The binder in this lesson covers a patch of strands and neighbouring loops on a murein L,D-transpeptidase from Propionibacteriaceae, a surface where aromatic side chains sit among polar and charged ones. The binder is a nanobody of 122 residues, numbered sequentially along its chain rather than by an antibody scheme. All structures here are models, and every effect on binding is a computed estimate that no experiment has checked.

The target, which may be a single domain of the enzyme: MNVMRPGPALMERGSKGDDVKDLQARLKQIAWYSKLIDGVYGDGTVAAVKGFQAKREIPVTGEADQRTLDRLRAMTRKPTTDELNNVKPKAGSSTMSLDDRCLEGRVICISKKQRRLAWVVNGKIQDTMSVRFGSELTPTRNGVFSVYWKSRNHVSKLYDTAMPYALFFSGGQAVHYSADFAARGYNGSSHGCVNVRDKGAVAALFDAVREGDKVVVYAG

The starting nanobody: QVQLVESGGGSVQAGGSLRLSCAASGSIFKILVMGWYRQAPGKQRELVAAIDSGGNTKYADFVKGRFTISRDNAKNTVYLQMNSLKPEDTAVYYCKAYGLPRRGSTQVYQYWGQGTQVTVSS

Modelled complex:
């Protein structure tokens, strides 16, 4: 029976800093660490390291030696800034092809082909989210508009439905959260509004957008 | 030509009440939102309250339940009931509307009234 000797601890309980954040983020990538990345080698980090070490059949010390780090780095990728800052990844594509009208100022950019909405500030995408549109009978209007009205807890009198986080841009058409879109996906349509299924994303958009901000709805 | 005509302003003692009215008239297809803004001397114009055609309302934080906005869609008229008035409510109150000037229009236009003075004495 071969007994591996543990190497010197490079990080251990009580360690703090960016190297601990890197460790925690990598352990999170492979589901050994589930807590927030705080850069503090506490009980959660000790438990995660022990679990990883046990599974990889290396000495179970709860301390990060060179062997532990080498194995972990071989099984993970360098963490992104978003991962290190506990930013949840967005579902679907994080990239979106922007219409030229989206490249200046504060713009809600809505692509029918991509079925995506982007919040864009000075040409830089701040967030994206999946969207659903109106049917051929009640199509979502293409063009350039402005947000003229915001209604956080909106109720549509016409359809007797909730429209949380409504950002109105063209007549009665608005960007809003849709529980139906969250439930049914693209197996359905709106009556012309731009439905969002990620409630948190559209709530954040609602808080960021001001009346007067530009809205571009485009085919491609 | 669209006109918004405010009425109901005036002077009142602190703790008193006033009811503002604003009627929209002229060549307009549909009024989507009506509301009230105010401007005190030396300050920027600020939202007080607004209401859409379905009755959804928005109030500024400083209202704190003292004001109530309501709307008569048939008359294209918005009302602001102002209770528990304070000297800091002294301002010119402006009616504002968002509307569609004609059937088929996709662009929303803004319309402003000329304002009505509200003065609250301590």
């Amino acid at each position: 029976m071969n007994v591996m000797r543990p190497g010197p601890a490079l990080m251990e309980r009580g360690s703090k800093g960016d190297d601990v954040k890197d460790l925690q983020a990598r352990l999170k990538q492979i589901a050994w660490y589930s807590k927030l990345i705080d850069g503090v080698y506490g009980d959660g980090t000790v438990a995660a390291v022990k679990g990883f070490q046990a599974k990889r059949e290396i000495p179970v010390t709860g301390e990060a030696d060179q062997r532990t780090l080498d194995r972990l780095r071989a099984m993970t990728r360098k963490p992104t800034t978003d991962e290190l800052n506990n930013v949840k990844p967005k579902a679907g594509s994080s990239t979106m092809s922007l219409d030229d009208r989206c490249l200046e100022g504060r713009v809600i950019c809505i692509s029918k082909k991509q079925r995506r909405l982007a919040w864009v500030v000075n040409g830089k995408i701040q967030d994206t989210m999946s969207v659903r549109f109106g049917s051929e009978l009640t199509p979502t209007r293409n063009g350039v508009f402005s947000v003229y009205w915001k209604s956080r807890n909106h109720v549509s009198k016409l359809y007797d439905t909730a429209m949380p986080y409504a950002l109105f841009f063209s007549g009665g058409q608005a960007v809003h959260y849709s529980a139906d879109f969250a439930a049914r996906g693209y197996n359905g349509s709106s009556h012309g509004c731009v439905n969002v299924r990620d409630k948190g994303a559209v709530a954040a958009l609602f808080d960021a957008v001001r009346e007067g901000d530009k809205v571009v709805v485009y085919a491609g | 030509q669209v006109q918004l005509v405010e009425s109901g302003g005036g002077s009142v003692q602190a703790g008193g009440s006033l009811r503002l009215s604003c009627a929209a008239s002229g060549s307009i297809f549909k009024i989507l939102v009506m509301g009230w803004y105010r401007q005190a001397p030396g300050k920027q114009r600020e939202l007080v309250a607004a209401i859409d055609s379905g009755g959804n309302t928005k109030y500024a934080d400083f209202v704190k339940g003292r004001f109530t906005i309501s709307r008569d869609n048939a008359k294209n008229t918005v009302y602001l009931q102002m209770n528990s008035l304070k000297p800091e409510d002294t301002a010119v109150y402006y009616c504002k509307a968002y509307g569609l000037p004609r059937r088929g229009s996709t662009q929303v236009y803004q319309y402003w009234g000329q304002g009505t003075q509200v003065t609250v004495s301590s």

On the target, the strands contribute V144, F145, Y148 through S151, F169 and S170, while the loops supply R141, N153 through L158, G171 and E211. The nanobody reaches this surface with CDR1, CDR2 and CDR3. Each variant is made from, and compared with, the best design so far, called the template. Mutations are always in the binder.

What happens when L32I/V33T in CDR1 is combined with V108L in CDR3? The result is a predicted loss. In the template, binder L32 lies against target Y148 and G171, V33 against W149, and V108 against Y148. The variant cannot be placed on the target with confidence, so it has no new contacts to read. Modest changes in shape and polarity may add up beside these aromatic rings, but no single mutation can be blamed.

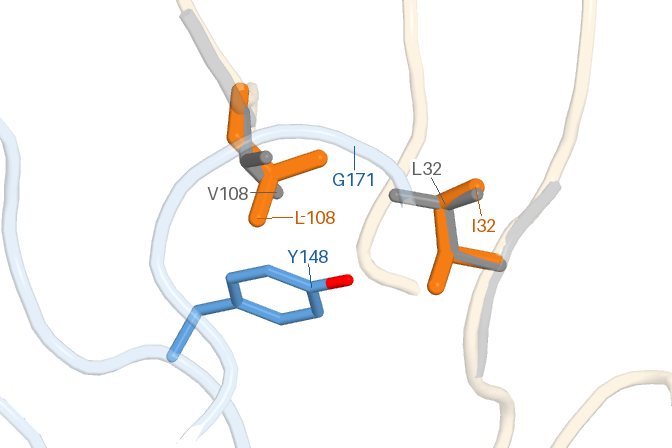
V108L and L32I are laid onto the earlier pose near target Y148 and G171, with old side chains in gray, new ones in orange and target residues in blue. Throughout, dashed lines are the polar contacts of just the one model drawn; the text goes by what most predictions agree on, which may be fewer bonds.

How does A50V, in CDR2, fare? It gives a predicted loss. The methyl group of binder A50 rests against target W149, and with valine there the model finds no reliable binding position. Valine branches close to the backbone, so it may need more room than the tryptophan leaves.

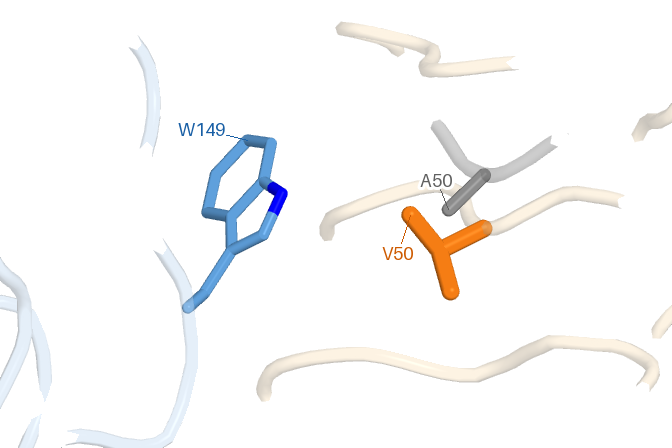
A50V is shown beside target W149.

What about K58I, also in CDR2? Again a loss is predicted. Binder K58 lies along target W149, hydrogen bonds to the backbone of K150 and forms a salt bridge with E211. Isoleucine could supply a nonpolar surface but has no polar group in its side chain, which may be why the variant's placement becomes uncertain.

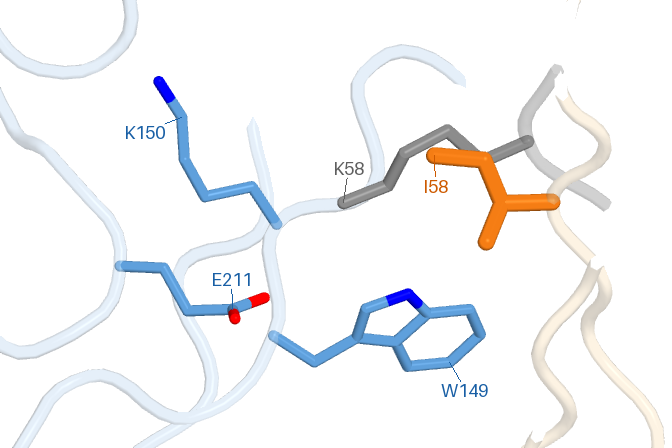
K58I is shown with target W149, K150 and E211.

And if the mutation is K58R? Predicted binding is essentially unchanged. Arginine keeps the packing against target W149 and the salt bridge with E211, though the hydrogen bond to the K150 backbone disappears. A long, charged side chain seems an adequate substitute, but with nothing gained the template keeps its lysine.

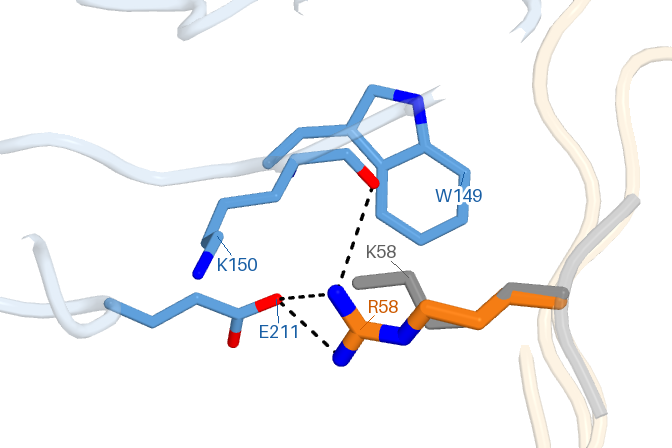
Target W149, K150 and E211 surround the K58R mutation.

What does V33Y do in CDR1? It brings a predicted loss. Binder V33 offers target W149 a compact nonpolar surface, whereas the tyrosine variant settles into no dependable arrangement. Aromatic rings can pack well together, but they need space and a suitable angle, and this position may provide neither.

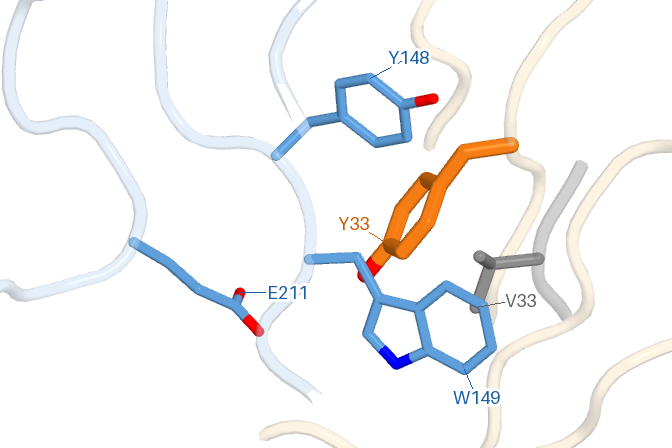
V33Y is shown near target Y148, W149 and E211.

Where does N56G, in CDR2, leave the design? With a predicted loss. Binder N56 packs against target H154 and hydrogen bonds both to that histidine and to the backbone of V155. Glycine has no side chain to do this work, and the modelled complex becomes unreliable. The asparagine amide probably helps fasten CDR2 to this target loop.

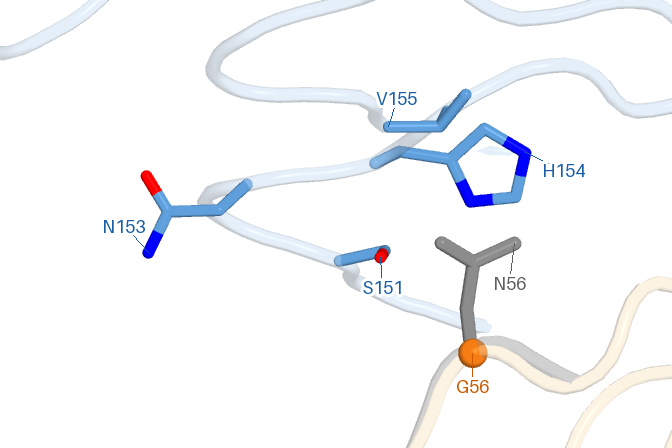
N56G is laid onto the earlier pose beside target S151, N153, H154 and V155.

How does the design respond to L32V in CDR1? The model predicts a loss and cannot say confidently where the variant sits. Binder L32 spans target Y148 and G171. Valine is also nonpolar, but it is shorter and branches earlier, so leucine's reach and shape appear to matter here.

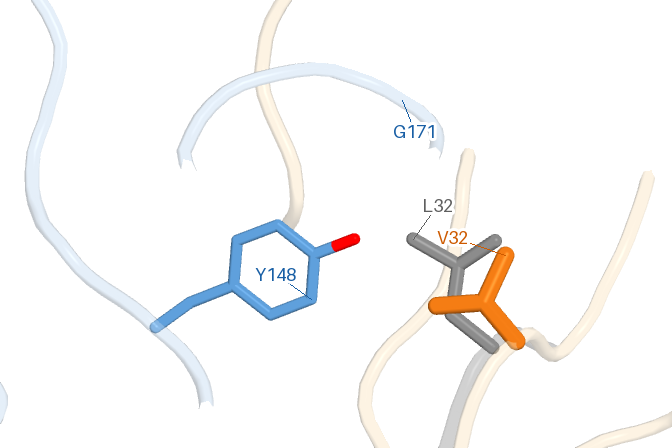
L32V is shown with target Y148 and G171.

What follows from T106G in CDR3? This is a predicted gain. Binder T106 packs against target R141 and hydrogen bonds through its backbone to S170. Glycine gives up the R141 contact, keeps the bond to S170 and adds a backbone-to-backbone hydrogen bond with G171. Nearby, binder L100 now rests on G171 and binder Q107 on F145. Removing a branched side chain plausibly lets the loop settle closer to the target, and T106G enters the template.

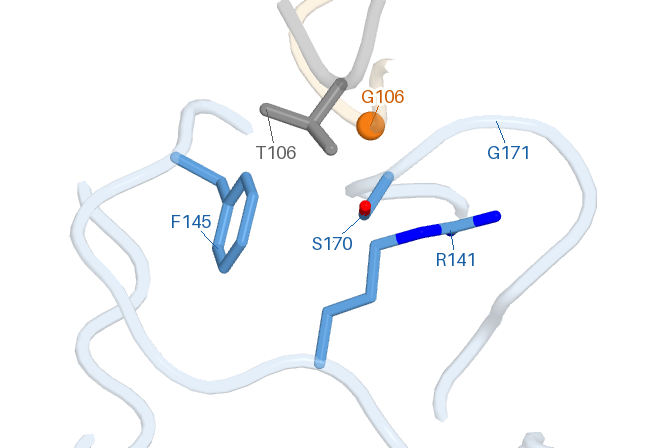
T106G is shown among target R141, F145, S170 and G171.

What comes of pairing K58R with G106H? A predicted loss. As before, binder R58 keeps its contacts with target W149 and E211 but misses the K150 backbone. Binder H106 packs against and hydrogen bonds to R141 and retains the backbone bond with G171, but the bond to S170 goes, as does the packing of binder Q107 on F145. Since K58R made little difference in the earlier template, histidine is the likelier cause, although it is not tested alone.

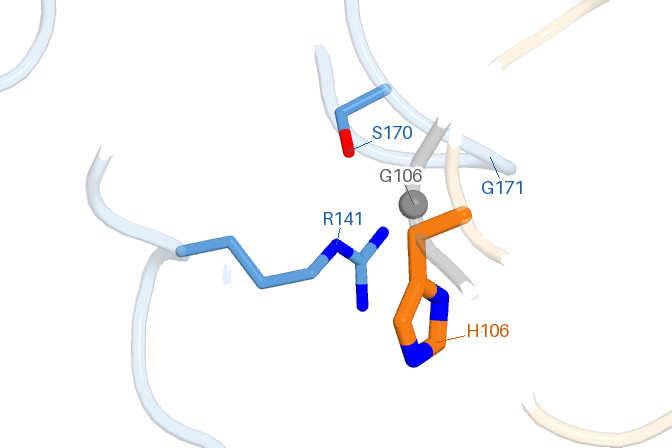
G106H is shown with target R141, S170 and G171.

How do L32W and G106S work together? They produce a large predicted loss, with no trustworthy model of the complex. Tryptophan puts a much bigger group where binder L32 meets target Y148 and G171. Serine adds a side chain where the backbone of binder G106 bonds to S170 and G171. Either could crowd this shared part of the site, and their effects cannot be separated.

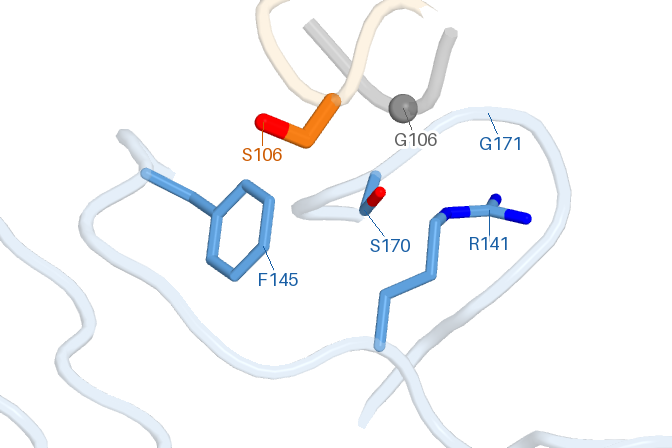
G106S is shown near target R141, F145, S170 and G171.

What is the effect of L32I/D52T/Y98R, spread across the CDRs? The predicted loss is large. In the template, binder L32 and Y98 both lean on target Y148, while binder D52 packs against W149 and hydrogen bonds to it. The variant reshapes the leucine, shortens the reach of the polar group at 52 and trades a ring for a flexible cation. No convincing placement remains, perhaps because the fit around Y148 and W149 is disturbed from several sides.

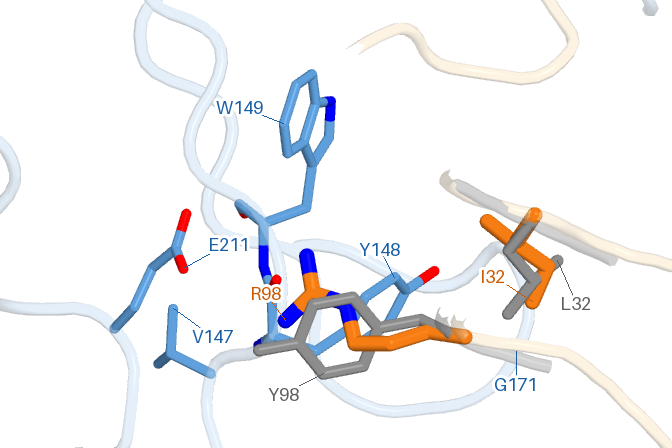
Y98R and L32I are laid onto the earlier pose near target V147, Y148, W149, G171 and E211.

What about V33F in CDR1 with G54V in CDR2? This too is a large predicted loss, and the binder's position becomes uncertain. In the current template, binder V33 touches target Y148 as well as W149, while G54 only grazes K157. Phenylalanine may be too bulky, as tyrosine seemed to be, but valine could also strain the loop at a former glycine.

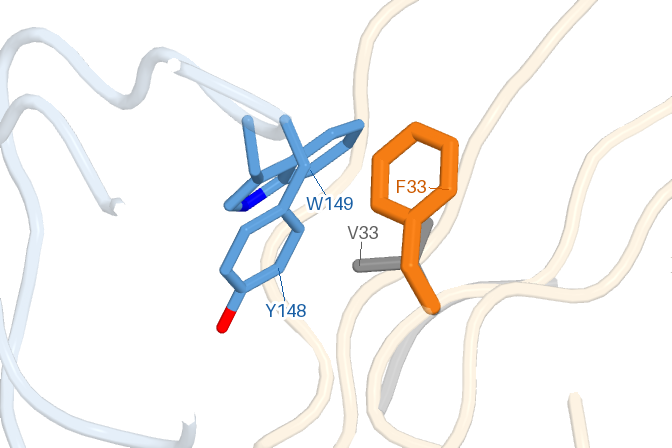
V33F is laid onto the earlier pose beside target Y148 and W149.

How does Y98W, in CDR3, compare with the template? The prediction is about level. Binder Y98 packs against target Y148, and tryptophan keeps that contact while extending to W149. The position evidently accepts a larger aromatic group, but the extra contact brings no clear benefit, so tyrosine stays.

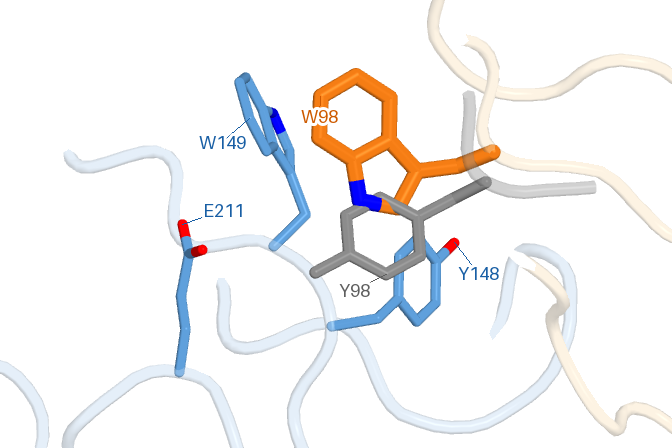
Y98W is shown with target Y148, W149 and E211.

What does D52Q/Y98D yield? A large loss is predicted, without a credible binding arrangement. Glutamine lengthens and neutralizes binder D52, the hydrogen-bonding partner of target W149. Aspartate at binder position 98 removes the ring that rests on Y148 and puts a negative charge near target E211, where repulsion is possible. Either mutation, or both, could be responsible.

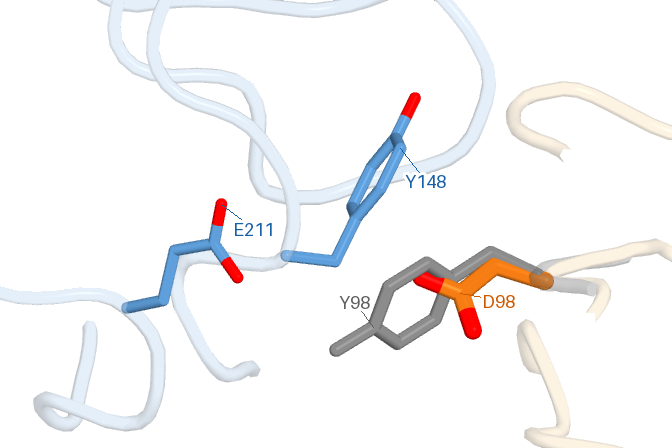
Y98D is laid onto the earlier pose near target Y148 and E211.

What happens with G54D in CDR2 and G104Q in CDR3? Together they give a predicted gain. Where binder G54 scarcely reached target K157, aspartate packs against it and hydrogen bonds to H154, and binder D52 also gains a hydrogen bond to H154. An acidic group is a reasonable match for a loop bearing lysine and histidine. Binder position 104 only brushes R141, before and after. The contacts point toward G54D, though neither mutation is isolated, and both join the template.

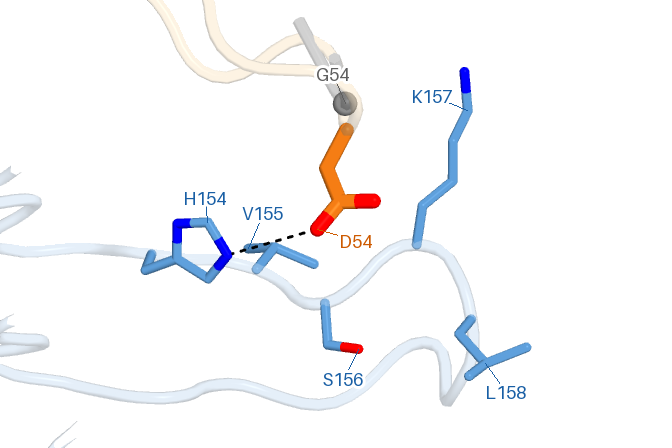
G54D is shown beside the target loop from H154 to L158.

How does I51S/K58N/L100Q, in CDR2 and CDR3, turn out? It is another predicted gain. Binder N58 keeps the packing on target W149 and the hydrogen bond to the K150 backbone, but gives up the salt bridge with E211. Binder position 51 remains in marginal contact with W149, and Q100 only skims R141 and G171, where leucine packed on G171. Elsewhere, binder D54 exchanges its bond to H154 for one to the K157 backbone, and binder V108 comes to rest on S170. These contacts do not clearly explain the gain, but they suggest that position 58 can do without its salt bridge. All three mutations are carried forward.

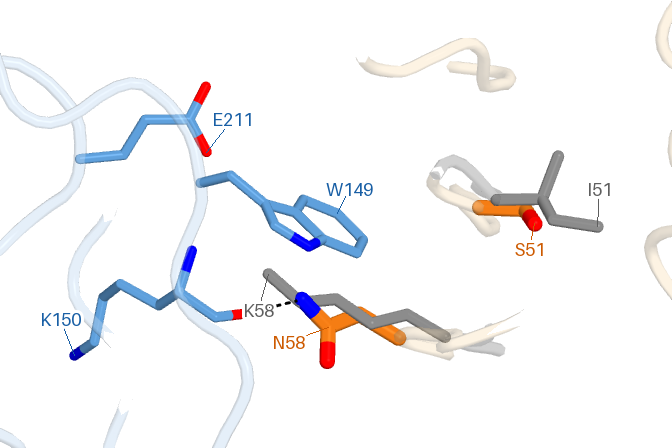
K58N and I51S are shown with target W149, K150 and E211.

And what of N58K in CDR2 with S105A in CDR3? The outcome is a large predicted loss. Binder K58 restores the salt bridge with target E211 while keeping the W149 and K150 contacts, and binder D54 regains its bond to H154 and packs against S156. Binder S105 lightly touched R141, and alanine lightly touches R141 and F145. The contacts do not account for the loss, and neither mutation can be singled out. A richer set of contacts need not mean a better prediction.

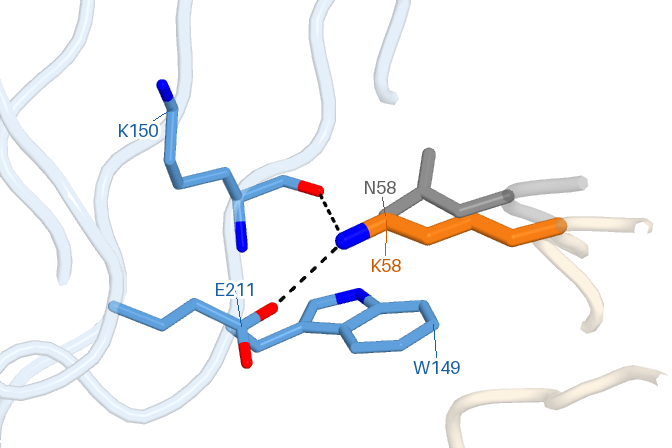
N58K is shown with target W149, K150 and E211.

The best design overall carries I51S/G54D/K58N/L100Q/G104Q/T106G. It shows a large predicted gain over the starting nanobody, and its interface is modelled with confidence.

Its sequence is: QVQLVESGGGSVQAGGSLRLSCAASGSIFKILVMGWYRQAPGKQRELVAASDSDGNTNYADFVKGRFTISRDNAKNTVYLQMNSLKPEDTAVYYCKAYGQPRRQSGQVYQYWGQGTQVTVSS

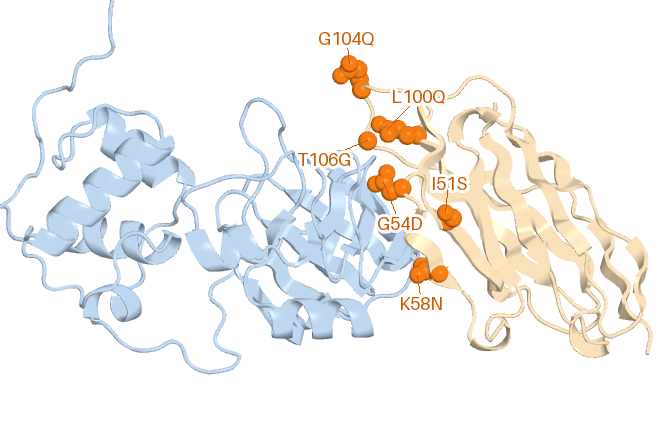
The final complex is shown with the target in pale blue, the binder in pale orange and the side chains that differ from the start as orange spheres.

For this target, the predictions favor a close fit around Y148 and W149. Binder L32, V33, A50 and V108 supply aliphatic packing, with leucine preferred at 32 and small side chains at 33 and 50. Position 98 suits an aromatic ring, either tyrosine or tryptophan. In the final model, binder Y98 also hydrogen bonds to target E211, which forms a salt bridge with binder K96.

Along CDR2, the predictions favor polar side chains: binder D52 against target W149, D54 against K157, N56 against H154 and the V155 backbone, and a polar residue at 58, asparagine in the best design, beside W149 and the K150 backbone. In CDR3 they favor glycine at 106, whose backbone bonds to target S170 and G171, while binder Q107 meets F145 and the V144 backbone. The changes to avoid, on these predictions, are added bulk at 33 or 50, a shorter side chain at 32, removal of the amide at 56 and isoleucine at 58. Replacing D52, putting a charge at 98 or giving 106 a side chain again also looks risky, though those changes are only tried alongside others.